# Antibody variants against ribosome maturation factor RimM

The target was ribosome maturation factor RimM from Actinomycetes, possibly a single domain of it.

Target (residues cited without a prefix): MFIVDTADLPTIDDPDEFYDHELEGMRVITVDGTAVGVVREVLHTAAGELLSVKADPDGREVLVPFVSAIVTSVSRETSTVCIDPPDGLLNLDQV

Starting antibody Fv (heavy chain H: and light chain L:, each numbered sequentially): VH: EVQLVESGGGLVQPGGSLRLSCAASGFTFSDHTMSWVRQAPGKGLEWVANINEDGSEKYYLDSLKGRFTISRDNAKNSLYLQMNSLRAEDTAVYYCARALFPGMYAFDPWGQGTLVTVSS VL: DIQMTQSPSSLSASVGDRVTITCRASQGIRALLAWYQQKPGKAPKLLLYAASNLLSGVPSRFSGSGSGTDFTLTISSLQPEDFATYYCQQDYSNPLTFGQGTKVEIK

The two are predicted to dock like this:
């Protein structure tokens, strides 16, 4: 018999670790200031965590790997994720 | 230019062992997850194993666990697959492949492959 | 495990034809799907990733669409170098799995 208690989530001590719900709703911008969209959810995939971003203005899903090579900063204060993706990863210029 | 070159394939009897190597050049090897994928003659592609950038995380097709071991030596820009207790169904061309982007498993490039034949 | 089923298994087409290949996942994989081209005796080549993103250097006649379970690779005007076998692959969950392949042959 298992009882699952989710009433109190533990506090994350590492400033670079985040719960899924902390990232959901954050704005995503590139390092050059280009707005990408809003994080809708965190996907836990074979390759690790991806941010599912609802892109402005077309609403398409943009999948951003949540890794230090791409995510340059996450600010809880401004609710902003800043990214520097490799050319071609996200195809932000294309419809 | 980015290149992957496999070696170490050959003919082996059932129950035997082989060690495959993949030599990488033209990119920063330690920045990429690497993979082995195999293709039996006339058949489709089957994923074998992945190893992350520093080798701390390894994942295998369940049926191969305990028989196959993926490893890497970042100082030598090399990926390896140790294959033990080989069976006839392991006969395939074995490709090494590079995960193109961090955090996603789309593979580019692939090596040309090395043939492993397991036959009495 | 997520099974990937391609349709058709093979097709015959002429240069200039529009070719459509489908890939169906046994459960939702969002857009976590790649397409590969493989010619006989050669290694696979990546064409598209994340369902619709064209790899740099791949001709624009290739396009992909879909999300969830149903995905399509389209070649808008088939060229002689496009006769090959095409594979889809999901990376939503381990084990990574490929479709069984679709062979595109000259008519």
């Amino acid at each position: 018999m298992f009882i699952v208690d989710t009433a109190d989530l533990p506090t994350i001590d590492d400033p670079d670790e985040f719960y899924d719900h902390e990232l959901e709703g954050m704005r995503v911008i590139t390092v050059d200031g280009t707005a990408v969209g809003v994080v809708r959810e965190v996907l836990h995939t074979a390759a690790g965590e991806l941010l599912s971003v609802k892109a402005d203005p077309d609403g398409r899903e943009v999948l951003v790997p949540f890794v230090s090579a791409i995510v340059t900063s996450v600010s809880r204060e401004t609710s902003t994720v800043c990214i520097d993706p490799p050319d071609g990863l996200l195809n932000l210029d294309q419809v | 230019e980015v290149q992957l070159v496999e070696s170490g394939g050959g003919l082996v009897q059932p129950g035997g062992s082989l060690r495959l190597s993949c030599a990488a050049s033209g990119f920063t090897f330690s920045d990429h997850t690497m993979s082995w994928v195999r293709q039996a003659p006339g058949k489709g592609l089957e994923w074998v194993a992945n190893i992350n950038e520093d080798g701390s995380e390894k994942y295998y097709l369940d049926s191969l666990k305990g028989r196959f071991t993926i490893s890497r030596d970042n100082a030598k820009n090399s990926l390896y697959l140790q294959m033990n207790s080989l069976r006839a169904e392991d006969t395939a061309v074995y490709y090494c492949a590079r995960a193109l982007f961090p955090g996603m498993y789309a593979f580019d490039p692939w090596g040309q492959g090395t043939l492993v034949t397991v036959s009495s | 495990d997520i099974q990937m089923t391609q349709s058709p298994s093979s097709l015959s087409a002429s240069v200039g034809d529009r070719v459509t290949i489908t890939c169906r996942a046994s459960q939702g994989i969002r857009a976590l799907l790649a397409w590969y081209q493989q010619k006989p005796g050669k290694a696979p080549k990546l064409l598209l990733y994340a369902a619709s993103n064209l790899l740099s250097g791949v001709p624009s006649r290739f396009s992909g669409s879909g999300s969830g379970t149903d995905f399509t690779l389209t070649i808008s005007s088939l060229q002689p170098e496009d006769f090959a076998t095409y594979y889809c692959q999901q990376d939503y969950s381990n084990p990574l799995t490929f479709g069984q392949g679709t062979k595109v042959e000259i008519k």

All structures and binding effects described here were predicted by a model, and none was measured.

## H:Asp108 to Glu and L:Asp91 to Gly

In the starting design, H:Asp108 had no stable contact with the target, and L:Asp91 only grazed Thr45 and Ala46. Changing them to Glu and Gly made no appreciable predicted difference, so the start remained the running best. H:Glu108 stayed clear of the target and L:Gly91 brushed Ala46, suggesting that neither acid had contributed much.

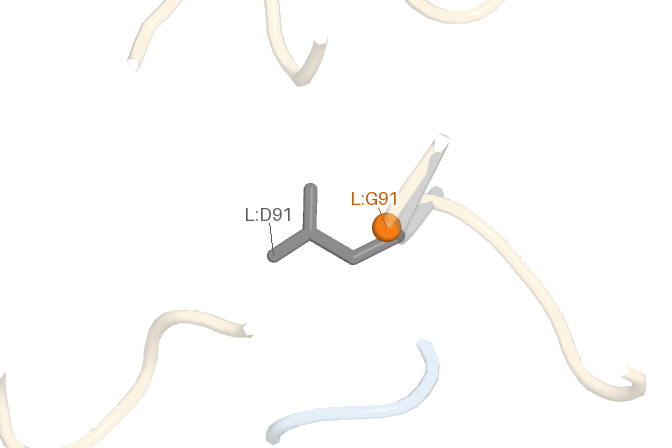
L:Asp91 to Gly, with the old side chain gray and the new orange; target residues, blue in these close-ups, are too distant to appear here. Each close-up shows one of several predicted models, with close polar atoms joined by dashes; only those that persist from model to model count as bonds in the text.

## L:Asn53 to Arg and L:Tyr92 to Asp

L:Asn53 hydrogen-bonded to Asn91 and the Leu89 backbone, while L:Tyr92 made a backbone-to-backbone hydrogen bond with Ala46. The variant with Arg and Asp underperformed in silico. L:Asp92 kept the backbone bond, but L:Arg53 sat near Arg60, where like charges may have repelled. L:Arg30 also lost its salt bridges to Glu41 and Glu61.

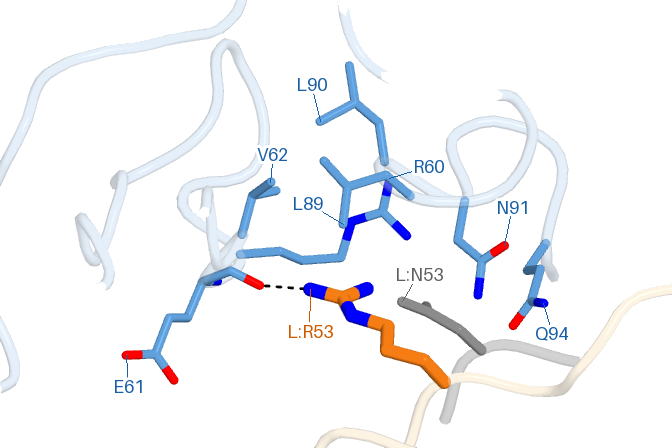
L:Asn53 to Arg, with target residues including Arg60, Glu61 and Asn91.

## H:Tyr105 to Asn and L:Tyr92 to Asp

H:Tyr105, which lay against Ala46 and Ala47, became Asn, while L:Tyr92, bonded to the Ala46 backbone, became Asp. Predicted binding held level, and the start was retained. H:Asn105 hardly reached the alanines, though H:Met104 gained contact with Leu50. The L:Arg30 salt bridges vanished again, so they seemed dispensable, and L:Arg53 became the likelier cause of the previous loss.

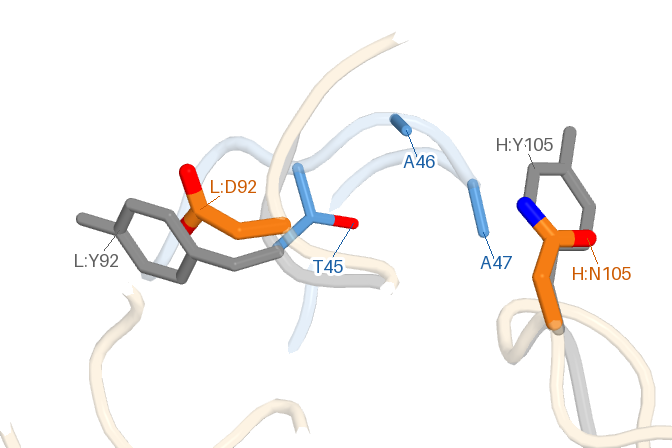
L:Tyr92 to Asp and H:Tyr105 to Asn, beside Thr45, Ala46 and Ala47.

## H:Phe101 to Arg and H:Tyr105 to Ile

H:Phe101 rested on Pro86 and Leu89, and H:Tyr105 on Ala46 and Ala47. With Arg and Ile in their places, the antibody was less likely to bind, by the model. H:Ile105 still covered the alanines, but H:Arg101 only skimmed Pro86 and Asp87, and L:Tyr49 lost its hold on Gly88 and Leu89. A charged side chain was probably a poor substitute for a ring on this nonpolar patch.

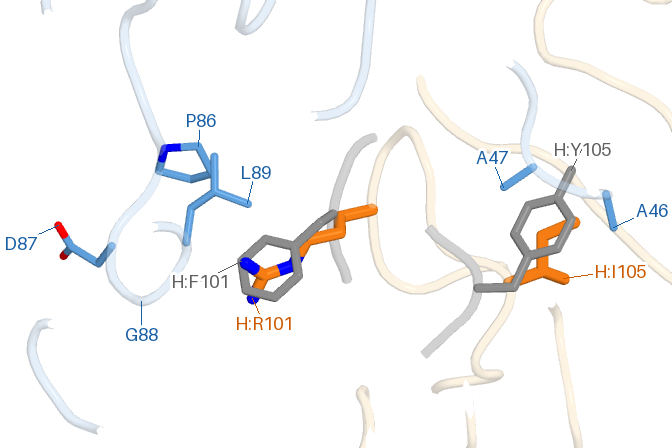
H:Phe101 to Arg and H:Tyr105 to Ile, with Ala46, Ala47 and Pro86 through Leu89.

## L:Leu32 to Lys and L:Leu96 to Tyr

L:Leu32 nestled against Thr45, Leu50 and Leu63, whereas L:Leu96 just reached Ala46. Substituting Lys and Tyr brought a large predicted loss. The model could not place this variant reliably, so its contacts were unknown. Burying a charge among leucines would be costly, although the bulkier L:Tyr96 may also have interfered.

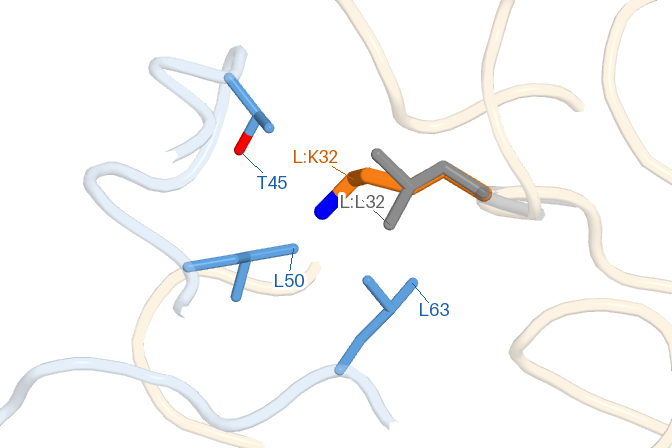
L:Leu32 to Lys, laid onto the earlier design's pose beside Thr45, Leu50 and Leu63.

## L:Arg30 to His and L:Ala31 to Ile

L:Arg30 formed salt bridges with Glu41 and Glu61, hydrogen-bonded to Ser52 and leaned on Leu43. L:Ala31 scarcely reached Glu61 and Leu63. The variant carrying His and Ile outperformed the start in silico and became the running best. L:His30 kept the Leu43 contact and hydrogen-bonded to Glu61, while L:Ile31 packed against Glu61 and Leu63. The added nonpolar contact plausibly outweighed the salt bridges, which often contribute little when exposed to water.

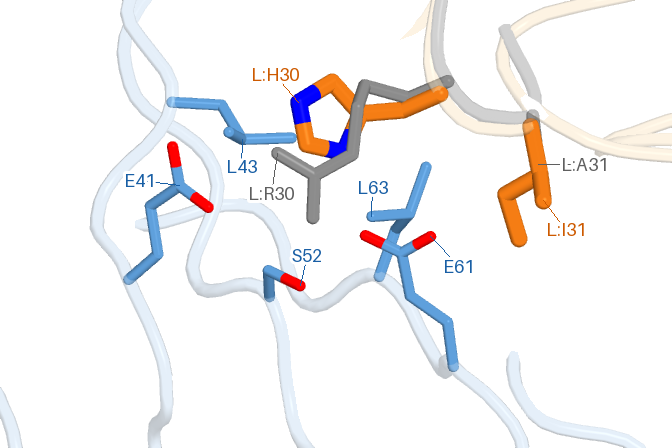
L:Arg30 to His and L:Ala31 to Ile, with Glu41, Leu43, Ser52, Glu61 and Leu63.

## L:His30 to Met and L:Asp91 to Ile

L:His30, in contact with Leu43 and Glu61, became Met, and L:Asp91, at the edge of Thr45 and Ala46, became Ile. The pair was expected to hurt badly. L:Met30 stayed on Leu43 without the hydrogen bond, L:Ile91 added no packing, and L:Leu32 came away from Leu50 and Leu63. Either the missing polar group or a disturbance from the branched isoleucine could have been responsible.

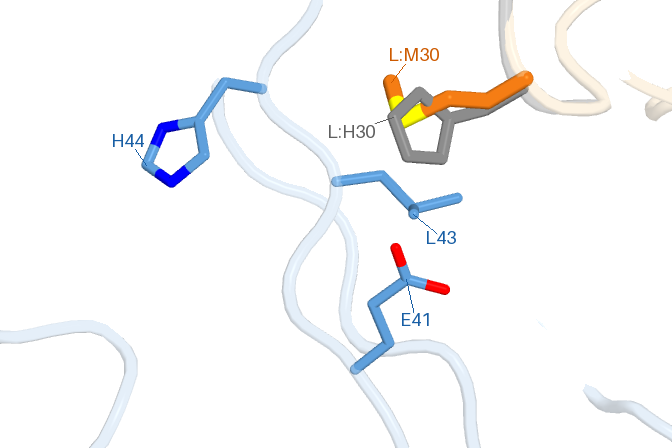
L:His30 to Met, with the old binder laid onto the new pose near Glu41, Leu43 and His44.

## H:Phe101 to Tyr and L:Ser52 to Asn

H:Phe101 covered Pro86, Gly88 and Leu89, and L:Ser52 lightly touched Gln94. Changing them to Tyr and Asn was neutral in silico, and neither change was kept. H:Tyr101 preserved the packing and added hydrogen bonds to the backbone from Asp87 to Leu89, while L:Asn52 had no lasting contact. The new bonds may merely have replaced bonds to water.

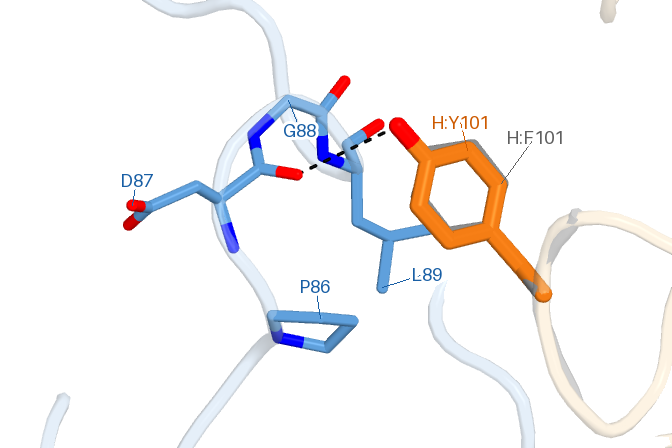
H:Phe101 to Tyr, with Pro86, Asp87, Gly88 and Leu89.

## H:Phe101 to Val and L:His30 to Val

Valine replaced both H:Phe101, on Pro86, Gly88 and Leu89, and L:His30, on Leu43 and Glu61. By the model, this variant was far less likely to bind. H:Val101 reached only Leu89, and L:Val30 kept Leu43 but could not hydrogen-bond to Glu61. Valine was probably too short at one site, too nonpolar at the other, or both.

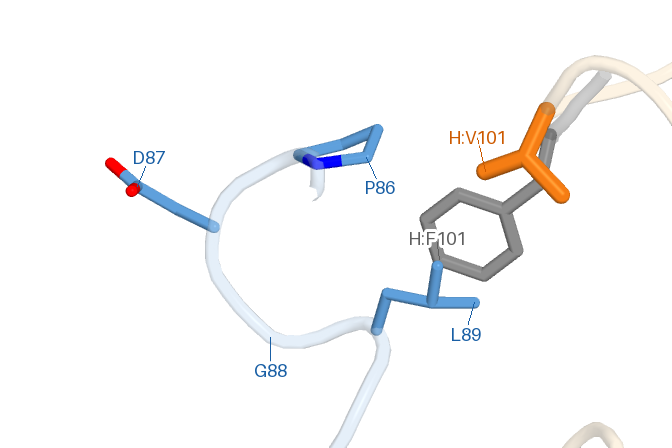
H:Phe101 to Val, beside Pro86 through Leu89.

## H:Pro102 to Met and H:Tyr105 to Phe

H:Pro102 sat against Val67 and Ile70, and H:Tyr105 against Ala46 and Ala47. Met and Phe left predicted binding about where it was, and the running best stood. H:Met102 traded Ile70 for Ala69 while holding Val67, and H:Phe105 stayed on both alanines. Nonpolar contact apparently sufficed at these sites, with little need for the tyrosine hydroxyl.

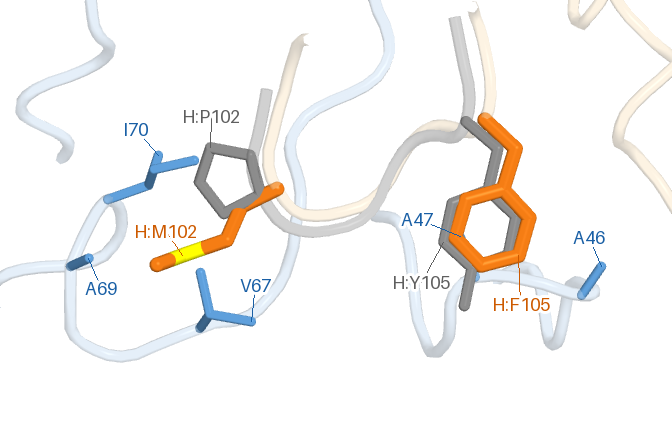
H:Pro102 to Met and H:Tyr105 to Phe, with Ala46, Ala47, Val67, Ala69 and Ile70.

## L:Leu32 to His and L:Leu54 to Tyr

L:Leu32 packed against Leu50 and Leu63, while L:Leu54 lay at the fringe of Asn91 and Gln94. A steep predicted loss followed their change to His and Tyr. Yet L:His32 touched Thr45 and both leucines, and L:Tyr54 met Gln94, so the contacts alone did not explain it. One possibility was the cost of burying a polar ring in a hydrophobic patch.

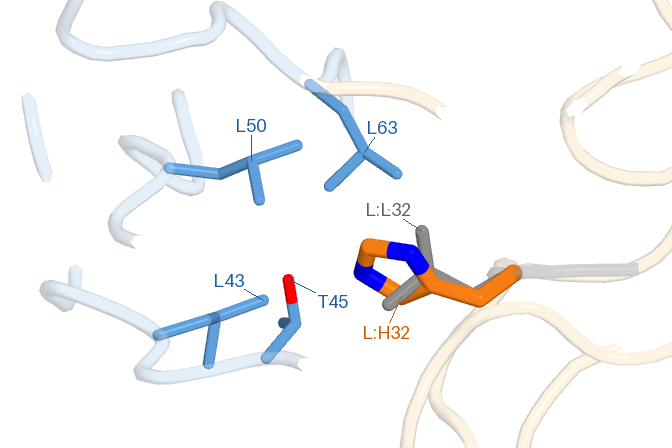
L:Leu32 to His, among Leu43, Thr45, Leu50 and Leu63.

## L:Leu54 to Thr and L:Ser93 to Glu

L:Leu54, marginally touching Asn91 and Gln94, became Thr, and L:Ser93, just reaching Ala46, became Glu. The variant matched the running best in silico and was set aside. L:Thr54 hydrogen-bonded to Asn91 through its own backbone, and L:Glu93 remained peripheral. Neither side chain appeared to matter much.

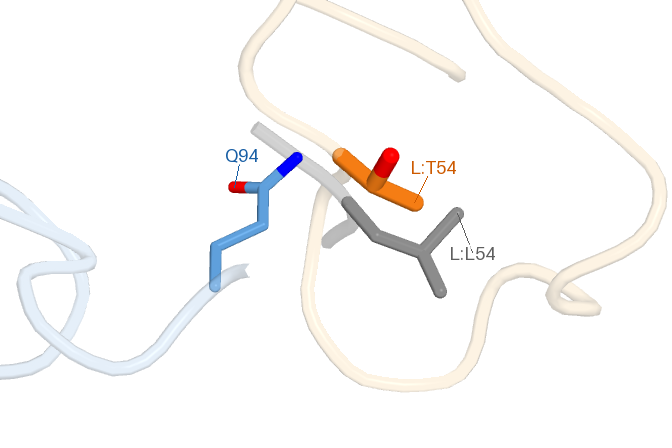
L:Leu54 to Thr, near Gln94.

## L:Leu32 to Val and L:Asn94 to Leu

L:Leu32 lay on Leu50 and Leu63, and L:Asn94 made only glancing contact with Ala46. Val and Leu together gave a predicted gain, and both were carried forward. L:Val32 packed against Thr45, L:Leu94 settled onto Ala46, and H:Met104 gained contacts with Leu50, Leu63 and Leu89. The smaller valine may have made room while staying nonpolar, or the leucine's new packing may have supplied the benefit.

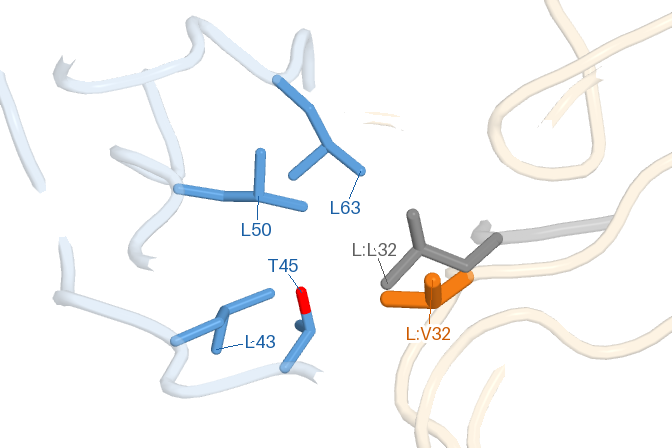
L:Leu32 to Val, with Leu43, Thr45, Leu50 and Leu63.

## L:His30 to Arg and L:Ile31 to Ala

L:His30 now hydrogen-bonded to Glu41 and touched Leu43, while L:Ile31 lay against Glu61 and Leu63. Restoring the original Arg and Ala was expected to hurt, so His and Ile stayed. The salt bridges to Glu41 and Glu61 returned, but L:Ala31 gave up the packing and L:Asn53 lost a hydrogen bond to Arg60. Close fit again seemed worth more than charge pairing.

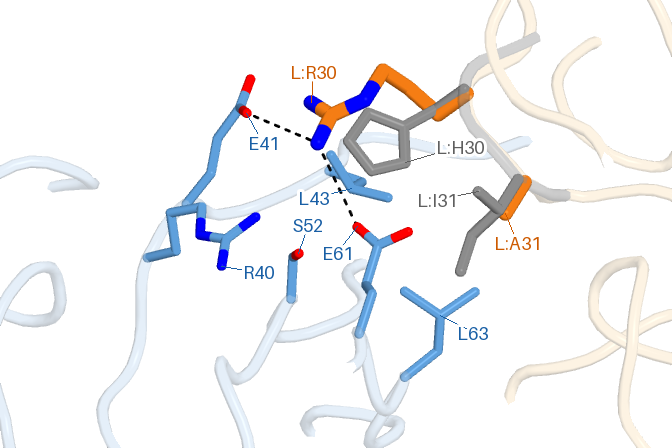
L:His30 to Arg and L:Ile31 to Ala, with target residues including Glu41, Leu43, Glu61 and Leu63.

## L:Ala50 to Val and L:Ser93 to Asn

L:Ala50 contacted Leu63, and L:Ser93 bordered Ala46. With Val and Asn, the model found binding about as likely as before, and the running best was unchanged. L:Val50 still met only Leu63 and L:Asn93 stayed marginal, so the extra bulk apparently found nothing new to engage.

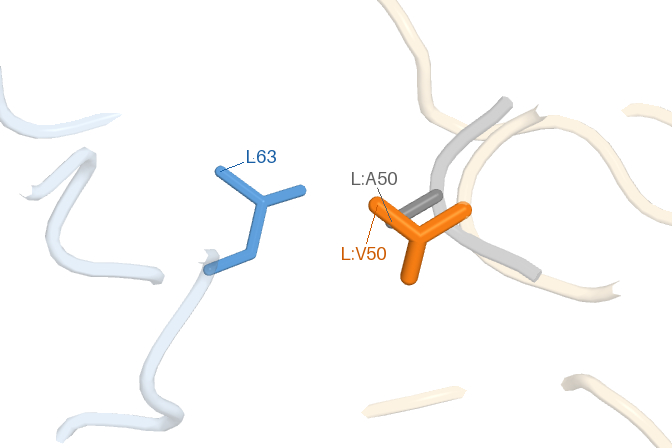
L:Ala50 to Val, against Leu63.

## L:Asn53 to Thr and L:Asp91 to Asn

L:Asn53 hydrogen-bonded to Arg60, and L:Asp91 brushed Thr45 and Ala46. Changing them to Thr and Asn was expected to help, and this variant became the running best. L:Thr53 kept the Arg60 bond, L:Asn91 only skimmed Thr45, and L:Val32 gained Leu50 as H:Met104 left Leu50, Leu63 and Leu89. These shifts offered no clear explanation. Removing a charge near a nonpolar surface might have contributed, although the earlier variant with Gly at L:91 had shown no predicted gain.

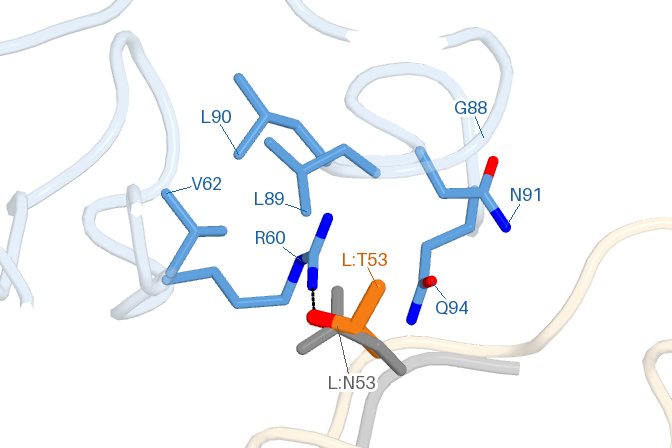
L:Asn53 to Thr, with target residues including Arg60, Leu89 and Asn91.

## H:Tyr105 to Lys and L:Thr53 to Ser

H:Tyr105, on Ala46 and Ala47, became Lys, and L:Thr53, bonded to Arg60, became Ser. This variant underperformed severely in silico. H:Lys105 held only Ala47, L:Ser53 lost the Arg60 bond, and packing on Val67 and Thr45 disappeared elsewhere. Since Asn had been tolerated at H:105, the lysine's charge was a likelier problem than the missing ring. Threonine's methyl group may also have helped orient its hydroxyl.

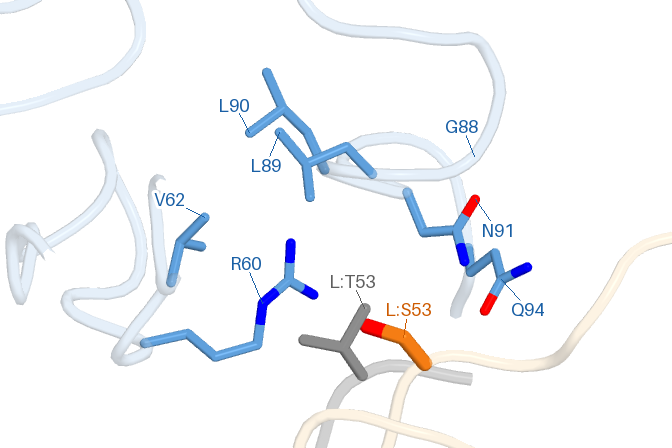
L:Thr53 to Ser, with target residues including Arg60, Asn91 and Gln94.

## The resulting design

The best design overall was the variant that introduced L:Thr53 and L:Asn91. It also carried L:His30, L:Ile31, L:Val32 and L:Leu94, with the heavy chain unchanged. It far outperformed the start in silico, and its interface was modelled with confidence.

Final sequence: VH: EVQLVESGGGLVQPGGSLRLSCAASGFTFSDHTMSWVRQAPGKGLEWVANINEDGSEKYYLDSLKGRFTISRDNAKNSLYLQMNSLRAEDTAVYYCARALFPGMYAFDPWGQGTLVTVSS VL: DIQMTQSPSSLSASVGDRVTITCRASQGIHIVLAWYQQKPGKAPKLLLYAASTLLSGVPSRFSGSGSGTDFTLTISSLQPEDFATYYCQQNYSLPLTFGQGTKVEIK

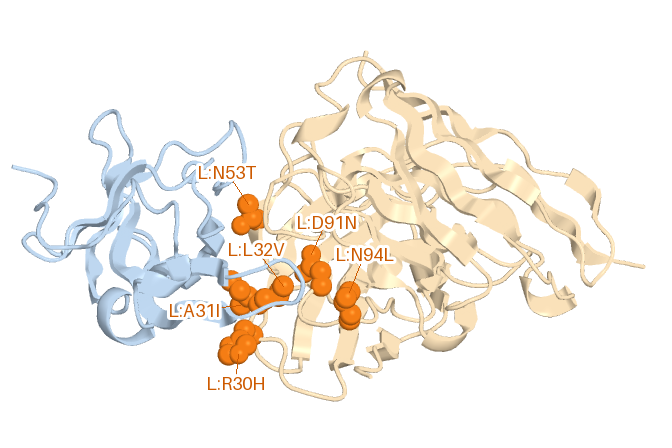
The final complex, with the target pale blue, the antibody pale orange and the side chains that differ from the start as orange spheres.

## What the predictions favored

The predictions favored nonpolar coverage of Thr45, Ala46, Leu50 and Leu63, supplied by Ile at L:31, a compact aliphatic residue at L:32 and Leu at L:94. In the heavy chain, they favored an aromatic ring at H:101 over Pro86 and Leu89, a nonpolar residue at H:102 against Val67, and an uncharged one at H:105 beside Ala46 and Ala47.

Around this packing, the preferred polar residues were His at L:30, near Leu43 and the glutamates, Thr at L:53, bonded to Arg60, and Asn at L:91. L:Tyr49 and L:Tyr92 hydrogen-bonded to the target's backbone.

The predictions disfavored variants with Lys or His at L:32, positive charge at L:53, H:101 or H:105, Val at H:101, Met or Val at L:30, Ile at L:91, or Ser at L:53. Because changes came in pairs, each single-residue preference remained an inference. Overall, the model favored well-fitted nonpolar contact over salt bridges or additional hydrogen bonds.